Mutating a nanobody against a DUF1476 domain-containing protein

The target is a DUF1476 domain-containing protein from Pseudomonadota: MGRLFEDRERAEELLFARSEEARFLAHCNALRKLAAYAGERRGLDMQATETYAETLISLSVEGHRDAELLEQVRADIAARNDTIDASEMTAVFGRCLASAAEEMRATR

The starting binder is this nanobody, numbered sequentially rather than by an antibody scheme: QVQLVESGGGLVQPGGSLRLSCAASRSIFSFFMVGWYRQAPGKERESVASHYRGGITFYADSVKGRFTISRDNAKNTVYLQMNSLKPEDTAVYYCTTYKLASNEISWGQGTQVTVSS

Co-folded model of the target and the binder:
């Protein structure tokens, strides 16, 4: 048995000792949650939602600020004839951040 | 499922250097994070180095300045350059990958590094 097949561990289970790495991962997971929220409103399938999450995370890593990402997500939802105002979008992302942070603390 | 095979371990004197390699069976470009963990006998597994897409890296304090993680996407290989090795670095070193979309972690079988005079 050369590897851990079927092991579907979440990133928070890797016992990250670095607070900055944990914050980075929590932020990436918050963007995954944001992409999932937007994907549901846009009618994306699982694979398209995963691609969207990767896109948001890549933009963040390249230096785009959260506010810019939220405006992009709002525009993408609006393109599907669905609307969410800026304050609601901010509230959704705040919940994504809180959820991701809680998941990191819970696995420690 | 990705297969990960570590190589480059061995016996080295304190102050020496080793370069670990981790060959992946599939493109590592698609992995959000590649990393190295280590486990000494009777100790918990600990993160040594992580390399995220976009070039962001993290290192354990005990290895910072001495170890460098890198990836070569064209060769599907992750490297750990280990310099100024100390007896405390003696452990089995595992290559790992994390796939964000599936939230999956994969581990290699490990390669032994022994630092002894």
């Amino acid at each position: 048995m050369g590897r851990l097949f079927e092991d579907r561990e979440r990133a928070e289970e890797l016992l990250f000792a670095r607070s900055e790495e944990a914050r980075f991962l929590a932020h990436c997971n918050a963007l995954r949650k944001l992409a999932a929220y937007a994907g549901e409103r846009r009618g994306l399938d699982m694979q398209a939602t995963e691609t969207y999450a990767e896109t948001l995370i890549s933009l963040s890593v390249e230096g785009h600020r959260d506010a810019e990402l939220l405006e992009q997500v709002r525009a993408d939802i609006a393109a599907r004839n669905d609307t969410i105002d800026a304050s609601e979008m901010t509230a959704v992302f705040g919940r994504c951040l809180a959820s991701a942070a809680e998941e990191m603390r819970a696995t420690r | 499922q990705v297969q990960l095979v570590e190589s480059g371990g061995g016996l080295v004197q304190p102050g020496g250097s080793l370069r670990l390699s981790c060959a992946a069976s599939r493109s590592i470009f698609s992995f959000f994070m590649v990393g190295w963990y280590r486990q000494a006998p009777g100790k918990e597994r600990e993160s040594v180095a992580s390399h995220y897409r976009g070039g962001i890296t993290f290192y354990a304090d005990s290895v910072k300045g001495r170890f460098t993680i890198s990836r070569d996407n064209a060769k599907n290989t992750v490297y750990l350059q280990m310099n100024s090795l100390k007896p405390e670095d003696t452990a089995v070193y595992y290559c790992t990958t994390y796939k964000l979309a599936s939230n999956e972690i994969s581990w290699g079988q490990g390669t032994q590094v022994t630092v002894s005079s």

All structures and binding effects here are inferred by computation, not measured.

Step 1. Does M33Y improve predicted binding? Met33, in the binder's CDR1 loop, has no steady contact with the target.

Result: No, predicted binding stays about the same. The pose shifts, but Tyr33 finds no lasting partner either, which may be why the ring adds nothing. The starting design remains the template, the best design so far.

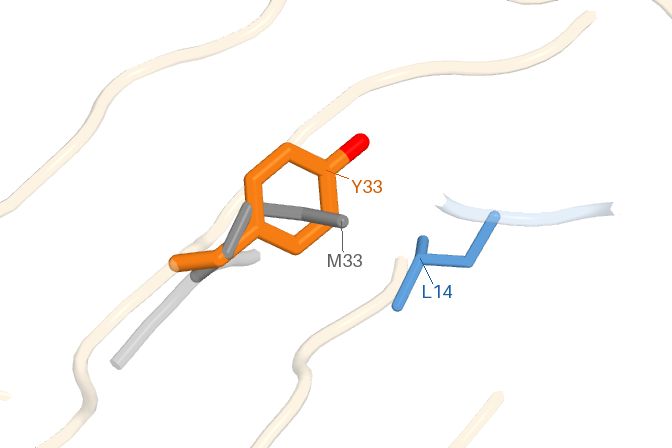
M33Y is shown near target Leu14, with the old side chain gray, the new one orange and the target blue. Dashes in these pictures mark polar contacts in a single prediction; a bond that most other predictions lack is treated as absent in the text.

Step 2. Does R53D + Y98M + E104S compromise modelled binding? Arg53 in CDR2 forms a salt bridge with target Glu54, while Tyr98 and Glu104 in CDR3 make no consistent contact.

Result: Yes, predicted binding is far weaker, and no reliable pose emerges. Asp53 would face target Glu54 with a like charge, a plausible cause, though the other two mutations may contribute.

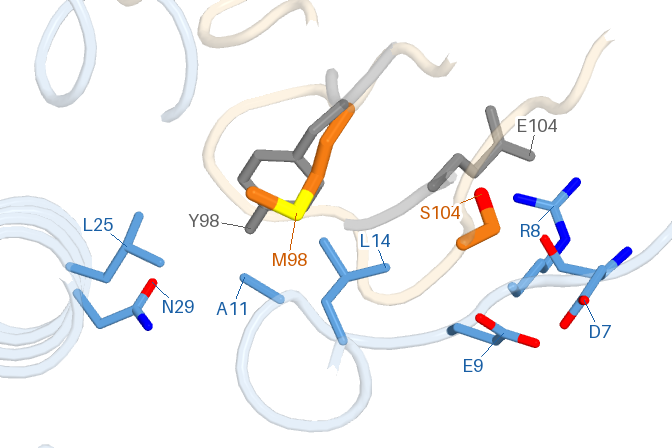
Y98M and E104S are laid onto the template's pose, among target residues including Asp7, Ala11, Leu14 and Leu25.

Step 3. Is F31A + A101F + I105V a gain, a loss or a wash? Ala101 in CDR3 only grazes target Arg32, Glu50 and Glu54. Phe31 in CDR1 and Ile105 in CDR3 have no steady partners.

Result: A predicted gain, and this becomes the template. Phe101 packs against target Arg32, Glu50, Ala53 and Glu54. Binder Val105, Met33 and Tyr98 all reach target Leu14, while binder Phe32 loses target Phe24. The new ring probably helps by covering the nonpolar stems of the charged side chains, but this step cannot separate the three mutations.

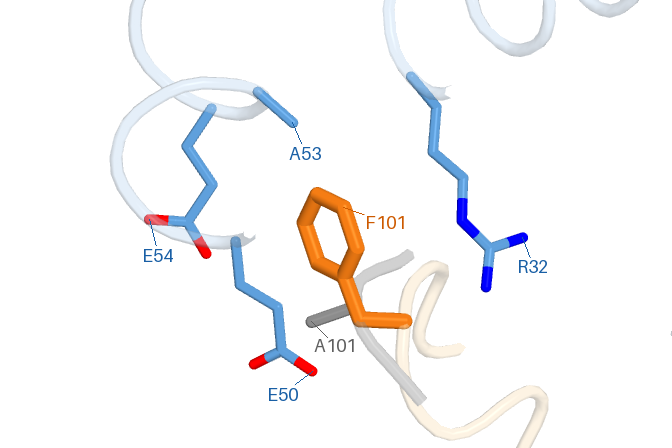
A101F is shown with target Arg32, Glu50, Ala53 and Glu54.

Step 4. Does Y59W + L100A raise the nanobody's predicted affinity? Tyr59 in CDR2 brushes target Arg18, and Leu100 in CDR3 rests against target Arg32.

Result: No, it is predicted to bind worse. Trp59 still only brushes that Arg18, and Ala100 trades packing for a backbone hydrogen bond to target Arg32. That bond may not repay the loss of leucine's nonpolar surface, although Trp59 could carry its own cost.

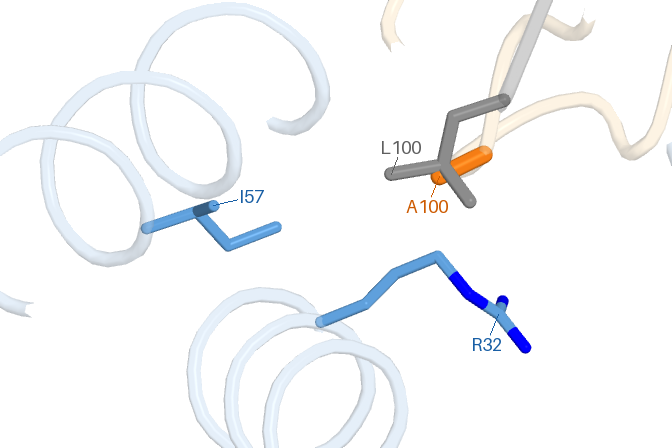
L100A is shown with target Arg32 and Ile57.

Step 5. Is Y52N + R53Q + G54Q expected to weaken binding? In CDR2, Tyr52 hydrogen-bonds to target Glu21 and lies against Glu21, Phe24 and Leu25. In this template Arg53 only skims target Glu54 and Ser58, as Gly54 does target Val61.

Result: Yes, predicted binding falls sharply, with no dependable pose. Asparagine is probably too short and polar to replace a tyrosine that both covers a hydrophobic patch and reaches a carboxylate. The two glutamines may add to the damage.

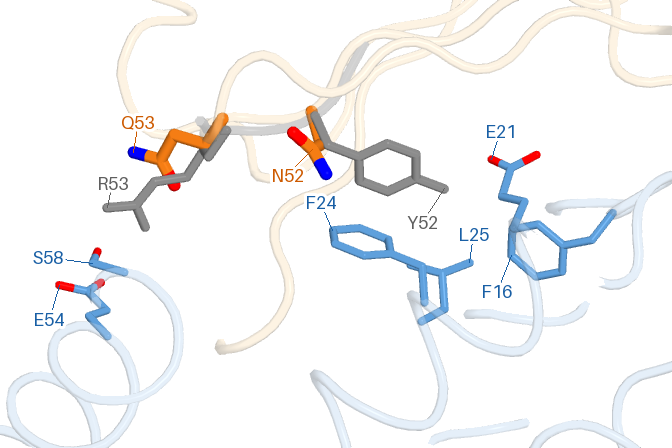
Y52N and R53Q are laid onto the template's pose, near target Glu21, Phe24, Leu25, Glu54 and Ser58.

Step 6. Is Y98W a gain, a loss or a wash? Tyr98 in CDR3 now sits against target Leu14.

Result: A computed gain, and Trp98 joins the template. It keeps target Leu14 and adds Leu4 and Leu25. Binder Phe32 also regains target Phe24, and binder Arg53 hydrogen-bonds to target Ser58. The larger indole ring likely suits this cluster of leucines because it buries more nonpolar surface than tyrosine can.

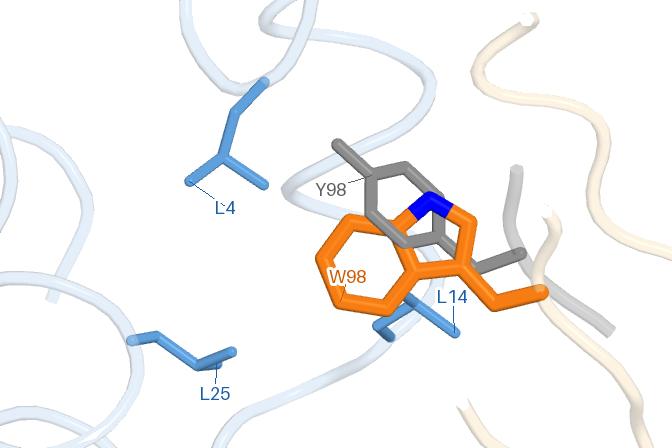
Y98W is shown with target Leu4, Leu14 and Leu25.

Step 7. Does W98Y + F101S strengthen predicted binding? In CDR3, Trp98 spans those three target leucines, and Phe101 covers target Arg32, Glu50, Ala53 and Glu54.

Result: No, modelled binding is worse. Tyr98 retains only target Leu14, and Ser101 just reaches target Glu50 and Glu54. Binder Phe32 exchanges target Leu25 for Ile57. Undoing step 6 probably explains some of the loss, and removing the ring at 101 may add to it.

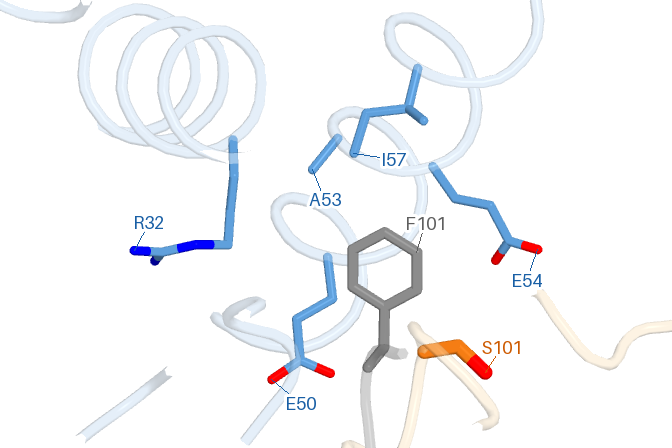
F101S is shown with target Arg32, Glu50, Ala53, Glu54 and Ile57.

Step 8. Does R53I + G54R + F58L compromise computed binding? In CDR2, Arg53 pairs with target Glu54 and hydrogen-bonds to Ser58, Gly54 grazes target Val61, and Phe58 packs against target Glu20, Glu21 and Phe24.

Result: Yes, binding is predicted to be far worse, and the binder cannot be placed with confidence. Isoleucine cannot make arginine's polar bonds, Arg54 adds bulk where there was no side chain, and leucine lacks a flat aromatic face. Any of these could be responsible.

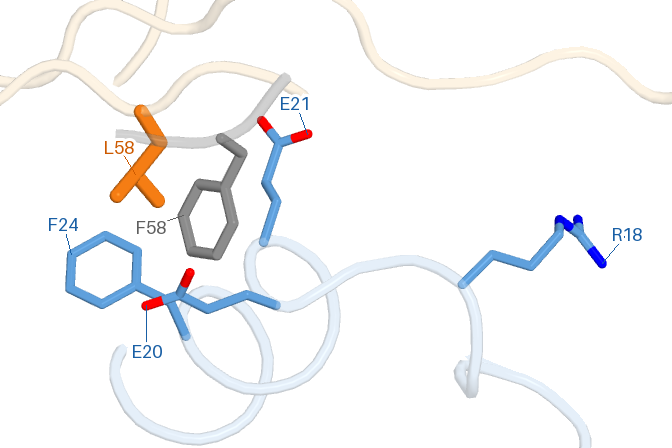
F58L is shown with target Arg18, Glu20, Glu21 and Phe24.

Step 9. Is G54P a gain, a loss or a wash? Gly54 in CDR2 makes only glancing contact with target Val61.

Result: A predicted loss. Pro54 does pack against that valine, but the pose shifts. Binder Arg53 loses its bond to target Ser58, and binder Phe101 gives up target Ala53 and Glu54 while gaining Met46. Proline's rigid backbone may reshape the turn, so that a local contact costs better ones elsewhere.

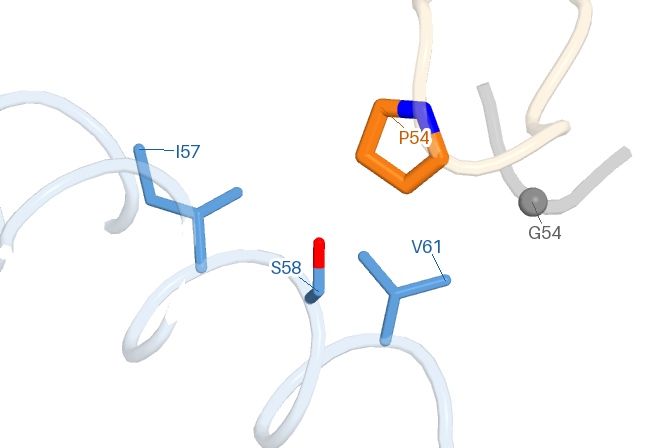
G54P is shown with target Ile57, Ser58 and Val61.

Step 10. Is M33Y + N103R expected to improve binding? Met33 in CDR1 has no steady partner in this template, and Asn103 in CDR3 lightly touches target Asp7, Arg10 and Ala11.

Result: Yes, predicted binding goes up, and both mutations enter the template. Their own contacts do not explain it: Tyr33 only brushes target Glu21, and Arg103 holds nothing steadily. The pose shifts, bringing binder Phe32 onto target Ile57 and binder Leu100 onto target Glu54 and Ile57, while Phe32 and Trp98 leave target Leu25. The benefit may lie in this reseating. M33Y alone changed little in step 1, which hints at Arg103 or the pairing, though the template then was different.

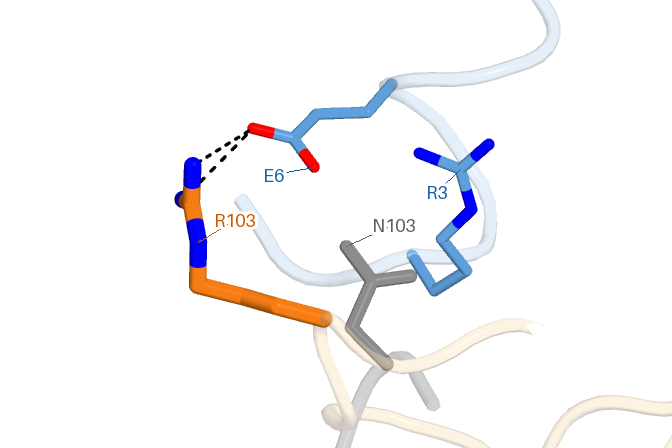
N103R is shown near target Arg3 and Glu6, with the old binder laid onto the new pose.

Step 11. Does Y33R + R53K + F101L impair predicted binding? Binder Tyr33 skims target Glu21, Arg53 bonds to target Glu54 and Ser58, and Phe101 lies across target Arg32, Glu50, Ala53 and Glu54.

Result: Yes, computed binding is far weaker, even though Arg33 forms a salt bridge with target Glu21. In the shifted pose, Lys53 merely grazes target Val61 and Glu62, Leu101 holds only target Glu50 and Glu54, and binder Arg103 comes close to the like-charged target Arg32. These costs together seem to outweigh the new bridge, and positive charge alone at 53 does not preserve the old one here.

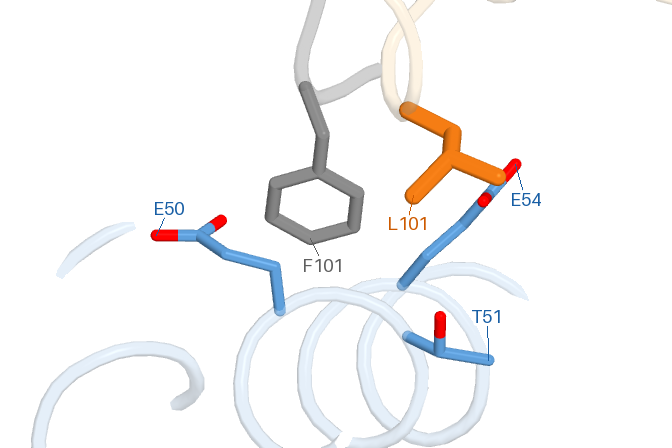
F101L is shown with target Glu50, Thr51 and Glu54, with the old binder laid onto the new pose.

Step 12. Is I56H + F58S + Y59D a gain, a loss or a wash? In CDR2, Ile56 rests on target Phe24 and Val61, Phe58 rests on target Glu20, Glu21 and Phe24, and Tyr59 has no lasting contact.

Result: A large predicted loss, with no trustworthy pose. Two nonpolar side chains around target Phe24 become polar, which probably dismantles the packing there. Asp59 also adds negative charge near an acidic stretch of the target, but the share of each mutation is unknown.

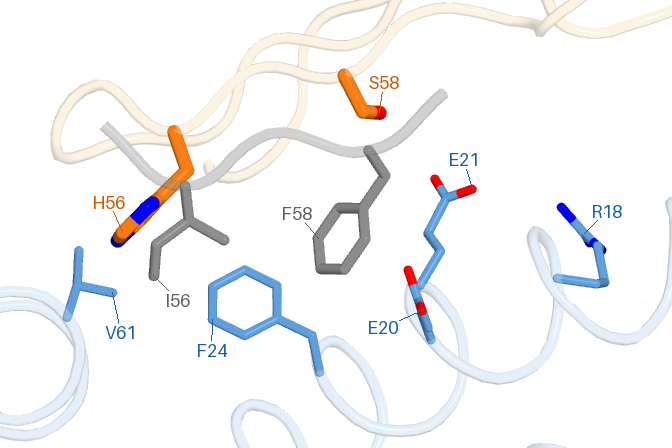
F58S and I56H are shown with target Arg18, Glu20, Glu21, Phe24 and Val61.

Step 13. Does I56V + W98M + V105H increase the nanobody's computed affinity? Binder Ile56 contacts target Phe24 and Val61, Trp98 now lies against target Arg3 and Leu4, and Val105 no longer has a steady partner.

Result: No, it is expected to bind far worse. Val56 keeps both partners, but neither Met98 nor His105 settles on the target. As the pose shifts, binder Phe32 trades target Phe24 and Ile57 for Leu25, and binder Arg53 loses target Ser58. Loss of the indole is a likely contributor, given step 6, but is not isolated here.

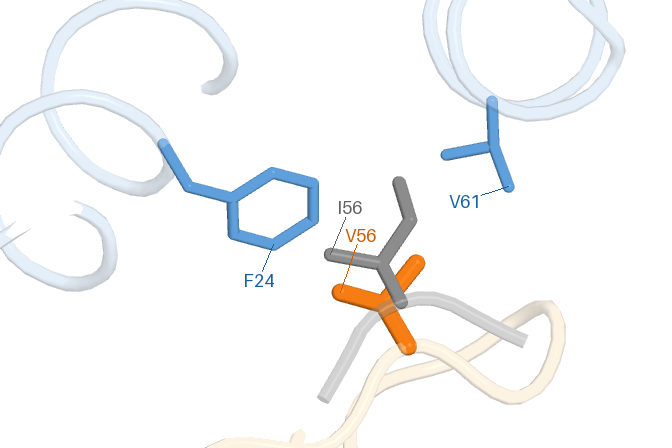
I56V is shown with target Phe24 and Val61.

Step 14. Does F58Y compromise modelled binding? Phe58 in CDR2 packs against target Glu20, Glu21 and Phe24.

Result: Yes, predicted binding drops steeply. The pose shifts, yet Tyr58 touches the same residues, so the contacts do not explain the drop. One possibility is that the added hydroxyl is crowded, or shielded from water without finding a good hydrogen bond.

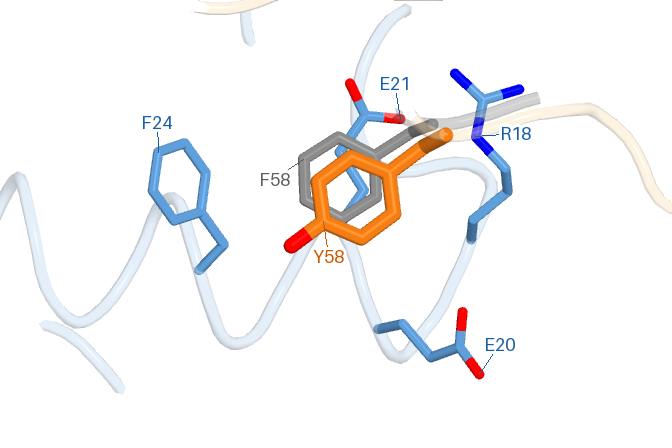
F58Y is shown with target Arg18, Glu20, Glu21 and Phe24.

Step 15. Is F32W + L100H + S102P a gain, a loss or a wash? Phe32 in CDR1 sits on target Phe24 and Ile57. In CDR3, Leu100 meets target Glu54 and Ile57, and Ser102 just reaches target Gly2.

Result: A large modelled loss. Trp32 adds target Cys28, but His100 moves to target Arg32 and Pro102 has no steady contact. In the altered pose, binder Arg53 loses target Ser58, and binder Phe101 gains target Met46 but leaves Arg32 and Ala53. Extra bulk at 32, polarity at 100 or stiffness at 102 could each unseat the loops.

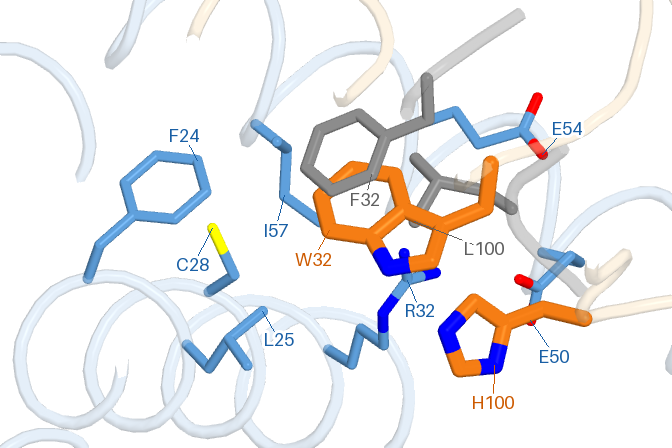
F32W and L100H are shown among target residues including Phe24, Cys28, Arg32, Glu54 and Ile57.

Step 16. Is F101S on its own expected to improve binding? Phe101 in CDR3 covers target Arg32, Glu50, Ala53 and Glu54.

Result: No, predicted binding is worse. Ser101 makes a backbone hydrogen bond to target Glu54, but the ring's packing is gone, the pose shifts, and binder Arg53 loses its salt bridge to that glutamate. The ring appears both to cover this patch and to help hold the binder in position.

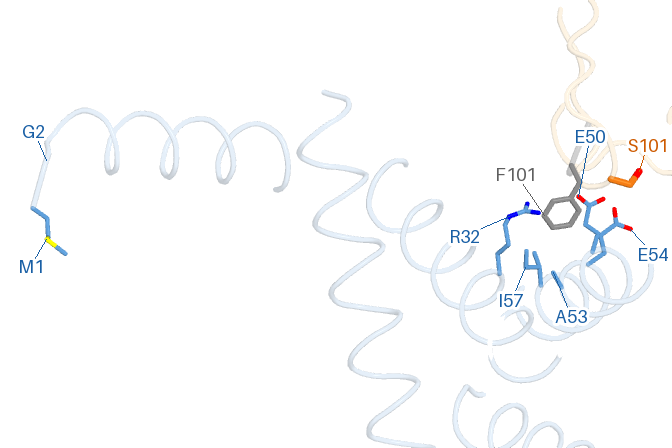
F101S is shown among target residues including Arg32, Glu50, Ala53, Glu54 and Ile57.

The best design is the template from step 10, carrying F31A + M33Y + Y98W + A101F + N103R + I105V. It is predicted to bind far better than the start, with a confidently modelled interface. Its sequence is: QVQLVESGGGLVQPGGSLRLSCAASRSIFSAFYVGWYRQAPGKERESVASHYRGGITFYADSVKGRFTISRDNAKNTVYLQMNSLKPEDTAVYYCTTWKLFSREVSWGQGTQVTVSS

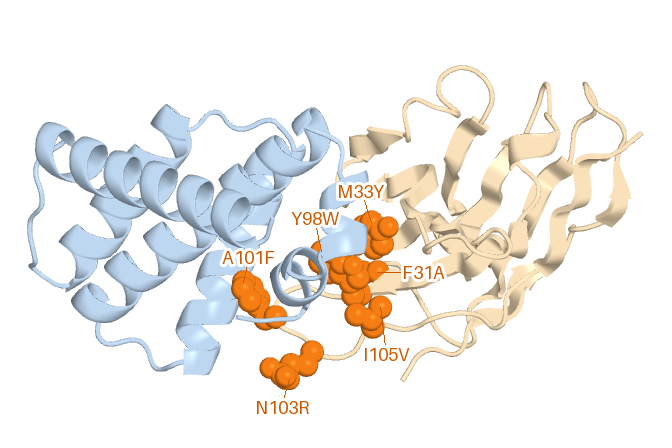
The final complex shows the target in pale blue and the binder in pale orange, with side chains that differ from the start as orange spheres.

The predictions favor a binder that covers the target's helices with aromatic and other nonpolar side chains, located by a few polar bonds. Binder Phe32, Tyr52, Ile56 and Phe58 surround target Phe24, and position 58 prefers phenylalanine even to tyrosine. Binder Ser50 and Tyr52 offer hydroxyls to target Glu21, while arginine at 53 reaches both target Glu54 and Ser58. Every variant replacing that arginine fares far worse, though always alongside other mutations.

In CDR3, the predictions favor tryptophan at 98 against target Arg3 and Leu4, leucine at 100 against target Glu54 and Ile57, and phenylalanine at 101 across target Arg32, Glu50, Ala53 and Glu54. Single mutations support the choices at 98 and 101, whereas the case for 100 rests on combined ones. The predictions argue against shrinking these packing residues, making them polar, or putting proline in place of binder Gly54. They also caution against judging a mutation by one new contact, since a shift in pose can give up more elsewhere.